# Tuning a minibinder against a winged helix-turn-helix regulator

The target is a winged helix-turn-helix transcriptional regulator from Gammaproteobacteria, possibly a single domain of it. The binding site is mostly helical and draws on both ends of the chain.

Target sequence: MEQVKKLSSLFKVLSEPNRLRILTSLGLECRPVSAVIADTGLSQTNVSFHLRKLREMNLVRGEKNGSFVFYCISDHELLDLLNRFRDWSTKD

The starting binder, 63 residues long: PAAEIATALPNLKAFLSTLKEYIEEEVKKAGSAERRKRLEKFQRKLEKFEKELIEILKKEMEQ

Predicted structure:
């Protein structure tokens, strides 16, 4: 029951095109907003908005490193889901 | 069990649609023939998976 609800909520998060691109850019790494902007081609305002929403949902976390904030995917189910899709996408 | 799956289905379909669009854009942007080939293979895998999922769900709903 709760597992299906979680999975459904993750599919909803991933169904927004800009969030999918942002989360794909992060992958298993911690990256600054500037790197996500460069990878996705989205505006700074757009990237910052979605990262804030994802942080509010407890799906990513922000870490300060000097004067930069780095973002990482922090939800284990989301990491597992993205890893499974990446593995599936590369299998023959 | 069927009710729980039915709850997740719309979001899964929305995700697959978004993923297909993302992969289409990545094919257009592919910087090498090797990357383009991998992306096109994944594109075909997604299409096949979506068709199979829809058929399975149609059978479940007919019962």
């Amino acid at each position: 029951m709760e597992q299906v609800k979680k999975l459904s909520s993750l599919f909803k998060v991933l169904s927004e095109p800009n969030r999918l691109r942002i989360l794909t850019s992060l992958g298993l790494e911690c990256r600054p907003v500037s790197a996500v902007i460069a990878d996705t081609g989205l505006s700074q305002t757009n990237v910052s908005f979605h990262l804030r929403k994802l942080r509010e949902m407890n799906l990513v976390r922000g870490e300060k490193n000097g004067s930069f904030v780095f973002y990482c995917i922090s939800d284990h189910e989301l990491l597992d889901l993205l890893n499974r899709f990446r593995d599936w996408s590369t299998k023959d | 069990p069927a009710a729980e799956i039915a709850t997740a289905l719309p979001n899964l379909k929305a995700f697959l649609s978004t993923l297909k669009e993302y992969i289409e854009e990545e094919v257009k942007k592919a910087g090498s023939a090797e990357r383009r080939k991998r992306l096109e293979k994944f594109q075909r895998k997604l299409e096949k998976f979506e068709k199979e999922l829809i058929e399975i769900l149609k059978k479940e709903m007919e019962q």

The binder's first helix runs past the target's S8, F11, S15, L20 and R21, while its second lies against the target's W88 and nearby residues. Every structure and outcome here reflects how a prediction model sees the interface, and none is a laboratory measurement. Each trial applies swaps to the working design, the best so far, and is compared with it.

## 1. E4S/E25A

On the first helix, E4 rests against the target's M1, and E25 forms a salt bridge with the target's R21. Predicted binding is essentially unchanged, so the working design stays. S4 meets the target's V4, and A25 has no lasting contact, suggesting that the salt bridge is dispensable.

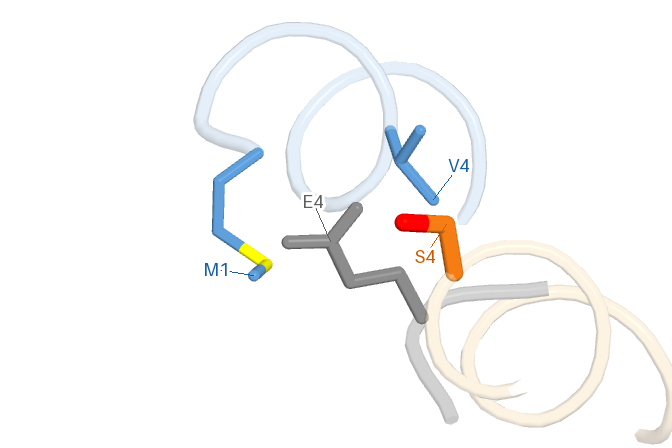
E4S, with the old side chain in gray, the new one in orange and the target's M1 and V4 in blue. The close-ups each come from a single predicted structure, whose polar contacts are dashed; the description keeps to bonds found in a majority of the models.

## 2. A14Y/F15E/E25L/F49Y

A14 grazes the target's S15, and F15 nestles among its F11, L14 and F85. E25 pairs with target R21, and F49 leans on target W88. Computed binding drops sharply, and the model cannot place the binder reliably. Putting a charge in F15's hydrophobic niche is a plausible cause, though no swap is isolated.

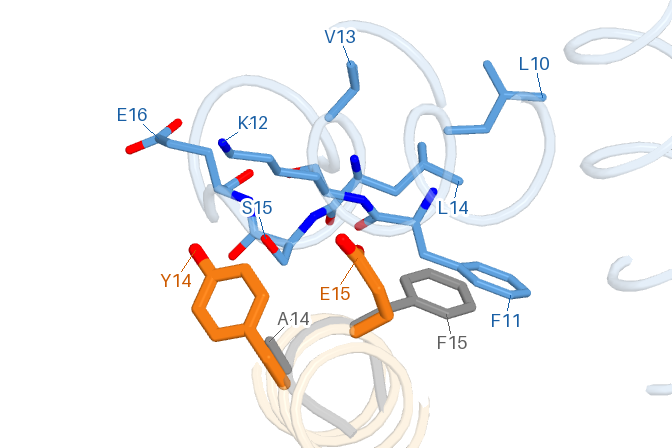
F15E and A14Y, overlaid on the earlier pose, beside target residues L10 to E16.

## 3. L12W/L19E

These first-helix leucines touch the target's F11 and L20, respectively. The variant is predicted to bind far worse, with no dependable pose. Tryptophan may be too bulky beside F11, or glutamate too polar beside L20.

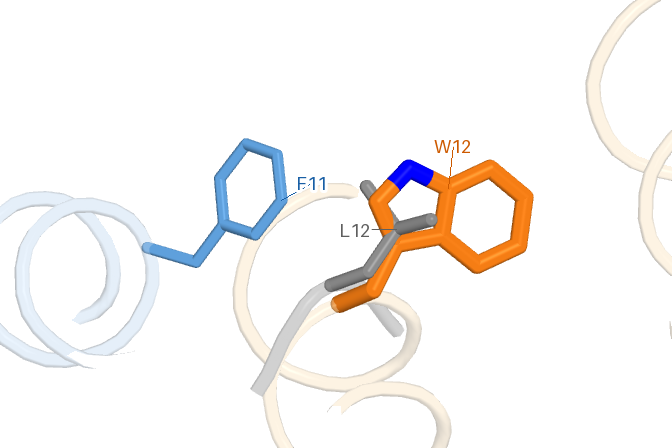
L12W, overlaid on the earlier pose, with the target's F11.

## 4. L12T/L46M

L12 meets the target's F11, while L46, on the second helix, meets its W88. The modelled interaction gets weaker, and the binder's placement is uncertain. Threonine offers less hydrophobic surface and suits helices less well, and flexible methionine may fit more loosely. Either could contribute.

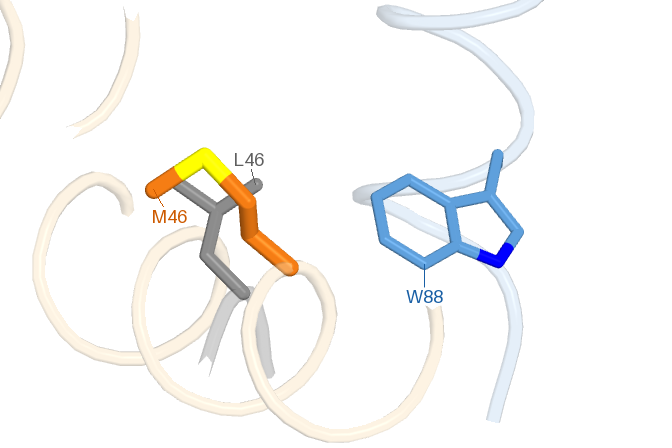
L46M beside the target's W88.

## 5. A14Y/Y22F

A14 sits at the edge of the target's S15, and Y22 lies across its L20, R21 and T24. Predicted binding is greatly reduced, leaving no trustworthy contacts to inspect. Y22F removes only a hydroxyl while A14Y adds a whole ring, so crowding at position 14 seems the likelier explanation.

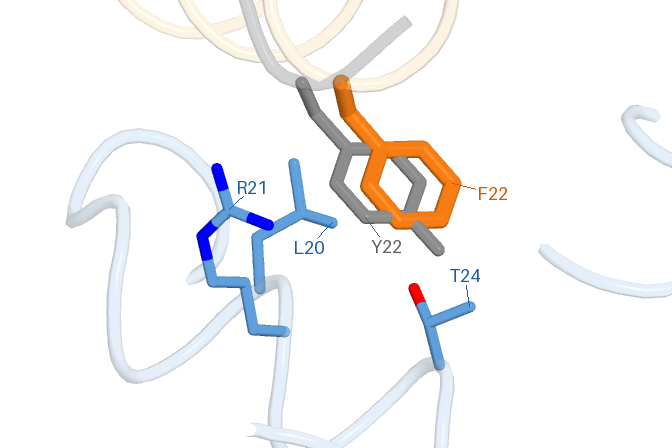
Y22F with the target's L20, R21 and T24.

## 6. E25V/K41A

Both residues make salt bridges, E25 to the target's R21 and K41 to its D92. Computed binding holds about level, and the swaps are not kept. V25 only brushes R21, A41 has no stable partner, and binder L19 slips off target L20. Neither bridge appears essential, perhaps because water competes for these charges.

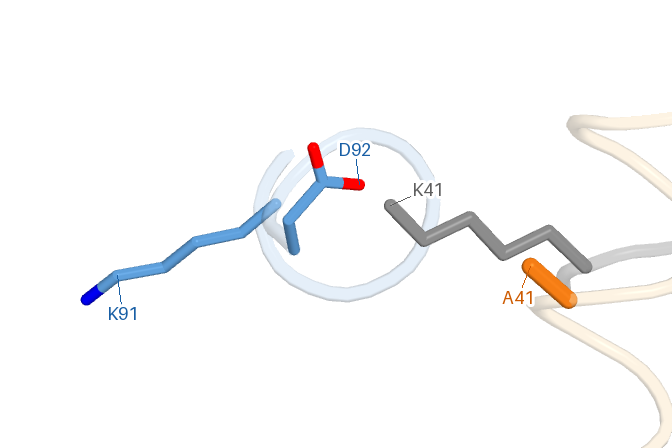
K41A near the target's K91 and D92.

## 7. N11E/L12R/A14R/K45R

N11 hydrogen-bonds to the target's S8, L12 touches its F11, and A14 skims its S15. K45 lies on target W88 and hydrogen-bonds to the backbone there and at K91. By the model, this variant is much less likely to bind. No clear pose emerges, but three new charges may be hard to accommodate along a largely uncharged face.

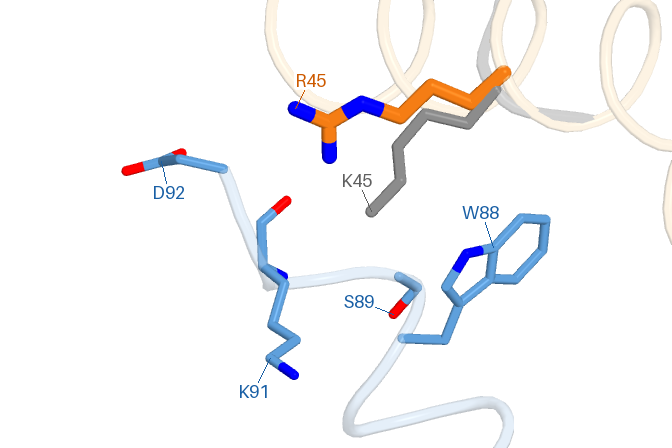
K45R, overlaid on the earlier pose, with the target's W88, S89, K91 and D92.

## 8. L19V/F42A

L19 contacts the target's L20, and F42 covers its W88 and S89. Computed binding goes down, and the model is unsure where the binder sits. Both swaps shrink hydrophobic side chains, which probably leaves gaps in the interface.

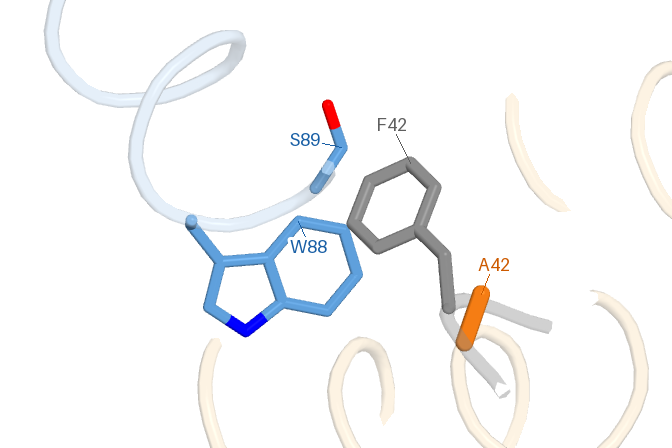
F42A beside the target's W88 and S89.

## 9. K59R/M61A

These residues lie near the end of the second helix, and neither consistently reaches the target. Predicted binding is improved, and this becomes the working design. The new side chains make no lasting contact either, although binder K41 gains a hydrogen bond to the backbone of target D92. The contacts do not clearly explain the gain.

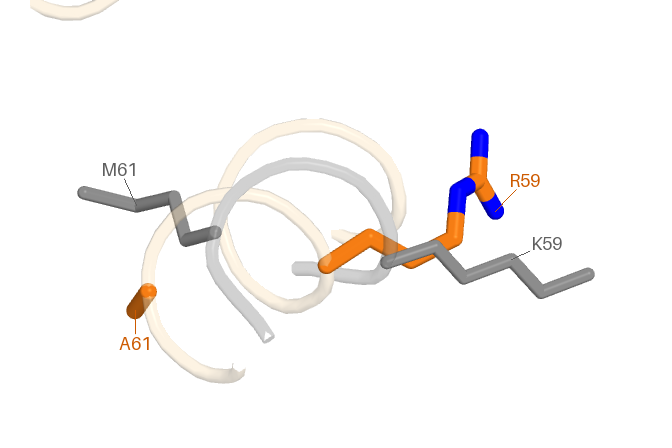
K59R and M61A, with the old binder overlaid on the new pose and no target residue close enough to draw.

## 10. A14V/L46R

A14 lightly touches the target's S15, and L46 presses against its W88. The modelled interaction gets much weaker, with no settled pose. Arginine may disrupt the hydrophobic packing around W88, and branched valine could crowd or strain the first helix.

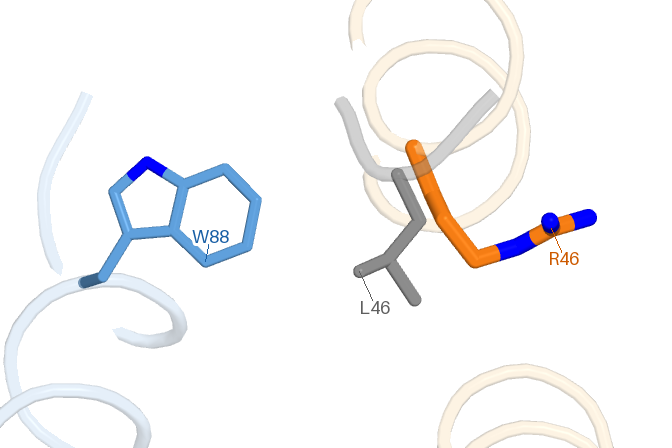
L46R, overlaid on the earlier pose, with the target's W88.

## 11. L12F/T18I/Y22F/F42H

T18 hydrogen-bonds to the backbone of the target's S15. L12 meets target F11, Y22 spans target L20, R21 and T24, and F42 rests on target W88 and S89. Computed binding falls steeply, and the pose is unreliable. Isoleucine lacks threonine's hydrogen-bonding hydroxyl, and histidine is more polar than phenylalanine, but their effects cannot be separated from the rest.

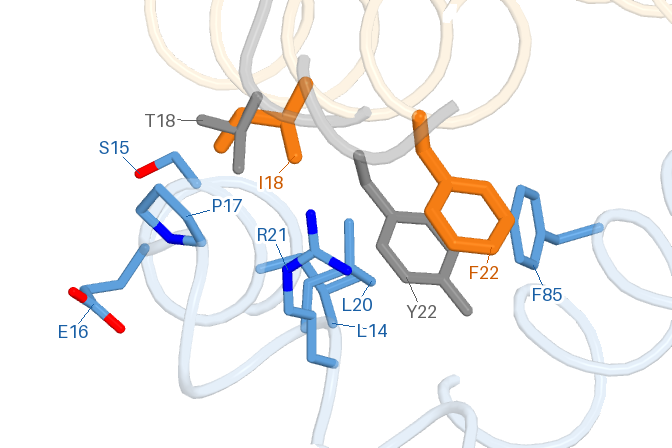
T18I and Y22F with target residues including S15, P17, L20 and R21.

## 12. E4A/Y22F/K41A/K45F

E4 touches the target's M1, and Y22 the patch around its L20. K41 and K45 hydrogen-bond to the target's backbone, K41 at D92 and K45 at W88 and K91. This combination is predicted to bind much worse, and the model finds no convincing arrangement. Removing both lysines may loosen the hold on the target's tail, or a rigid ring may fit poorly at position 45.

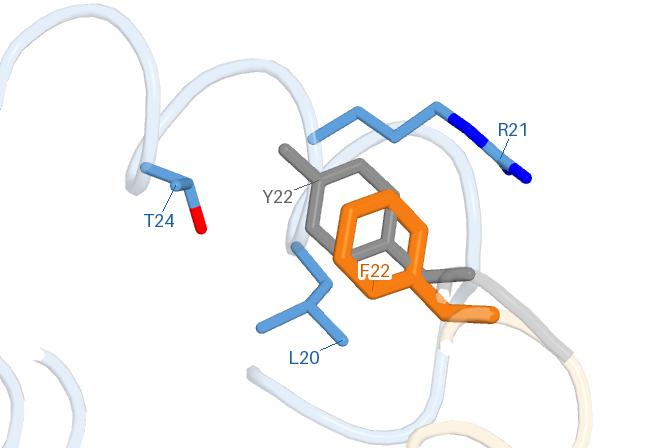
Y22F next to the target's L20, R21 and T24.

## 13. L19V/E26A/F42A/K45F

L19 lies against the target's L20, F42 and K45 both meet its W88, and E26 has no regular partner on the target. Predicted binding is sharply reduced, again without a reliable pose. L19V/F42A was already unfavorable in trial 8, and K45F may further disturb the packing around W88.

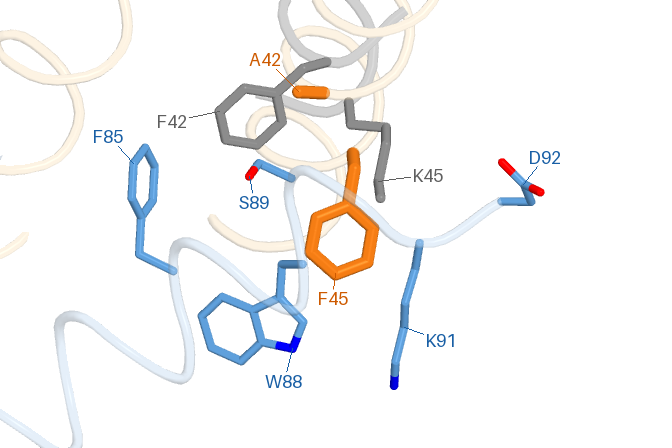
K45F and F42A with the target's F85, W88, S89, K91 and D92.

## 14. E4V/I5L/Y22F/L53M

E4 contacts the target's M1, I5 grazes its V4, and Y22 covers its L20, R21 and T24. L53 makes no sustained contact. Computed binding goes up, and all four swaps join the working design.

Binder V4 now touches the target's M1, V4 and K5, while M53 reaches its F11 and L81. F22 keeps the tyrosine's partners, and L5 has no stable target contact. Elsewhere, binder F42 picks up target F85 as F15 loses it, and some hydrogen bonds to the target's tail disappear. Broader hydrophobic packing at positions 4 and 53 may explain the gain, though no swap is tested alone.

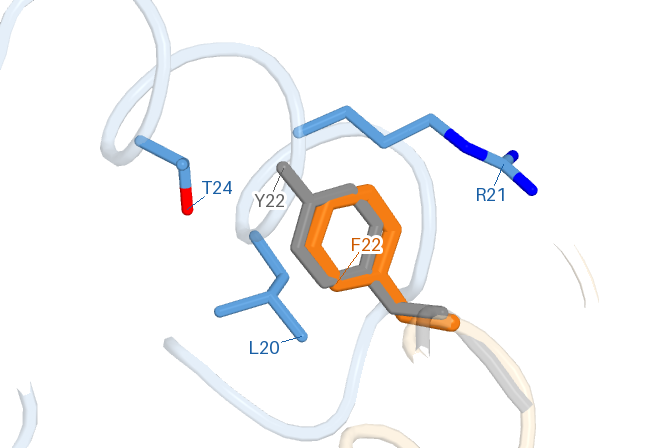
Y22F alongside the target's L20, R21 and T24.

## 15. N11Y/G31S/K41R/M53F

N11 hydrogen-bonds to the target's S8, K41 pairs with its D92, and M53 touches its F11 and L81. G31 sits in the binder's loop, without a lasting target contact. The model rates this variant far less likely to bind and cannot position it with confidence. Losing asparagine's hydrogen bonds, adding two rings or restricting the loop could each be responsible.

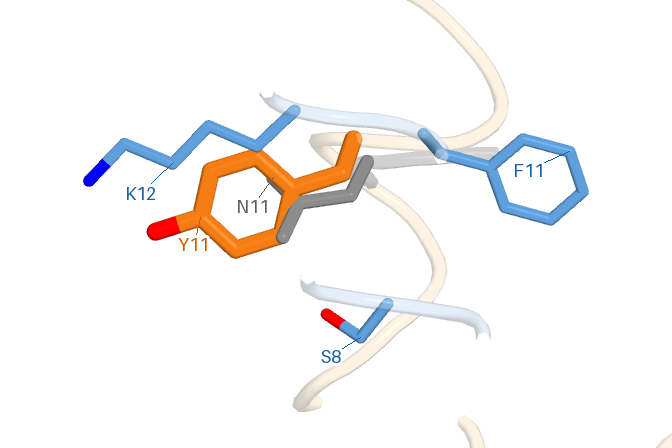
N11Y with the target's S8, F11 and K12.

## 16. V27L/I56Y

V27, on the first helix, does not consistently touch the target, and I56, on the second, just brushes target R84. The modelled interaction gets much stronger, and both swaps are kept. Y56 lies against the target's Q3 and L7, while L27 finds no partner. Binder F15 gains target L20 and F85, although K41 loses its salt bridge. The tyrosine probably extends the packed surface, but leucine may also help by stabilizing its helix.

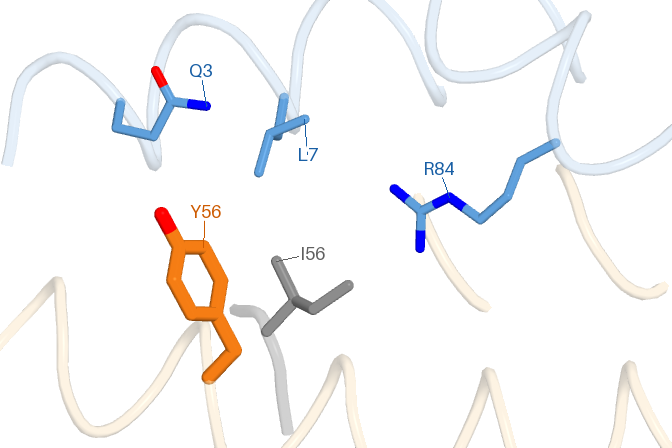
I56Y with the target's Q3, L7 and R84.

## What this target wants

The best design comes from trial 16. It carries E4V/I5L/Y22F/V27L/L53M/I56Y/K59R/M61A and is predicted to bind far better than the start.

Final sequence: PAAVLATALPNLKAFLSTLKEFIEEELKKAGSAERRKRLEKFQRKLEKFEKEMIEYLKREAEQ

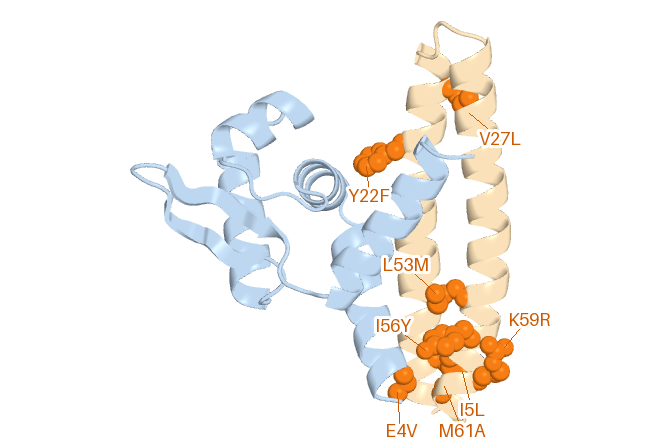
The final complex, with the target in pale blue, the binder in pale orange and side chains changed from the start as orange spheres.

The predictions favor a broad hydrophobic face across both binder helices. On the first, L12, F15, L19 and an aromatic ring at position 22 cover the target's F11, L14, L20 and F85. On the second, F42, L46 and F49 gather around its F85 and W88. Small polar side chains at binder positions 11 and 18 supply hydrogen bonds to the target's S8 and S15.

The favored designs extend this face with valine at 4, methionine at 53 and tyrosine at 56, each introduced alongside other swaps. The salt bridges from binder E25 and K41 appear optional.

The predictions argue against putting charges in the hydrophobic face, shrinking its large side chains, enlarging A14, or replacing N11, L12, T18 or K45. Because these swaps all came in combinations, the warning about any single position remains an inference.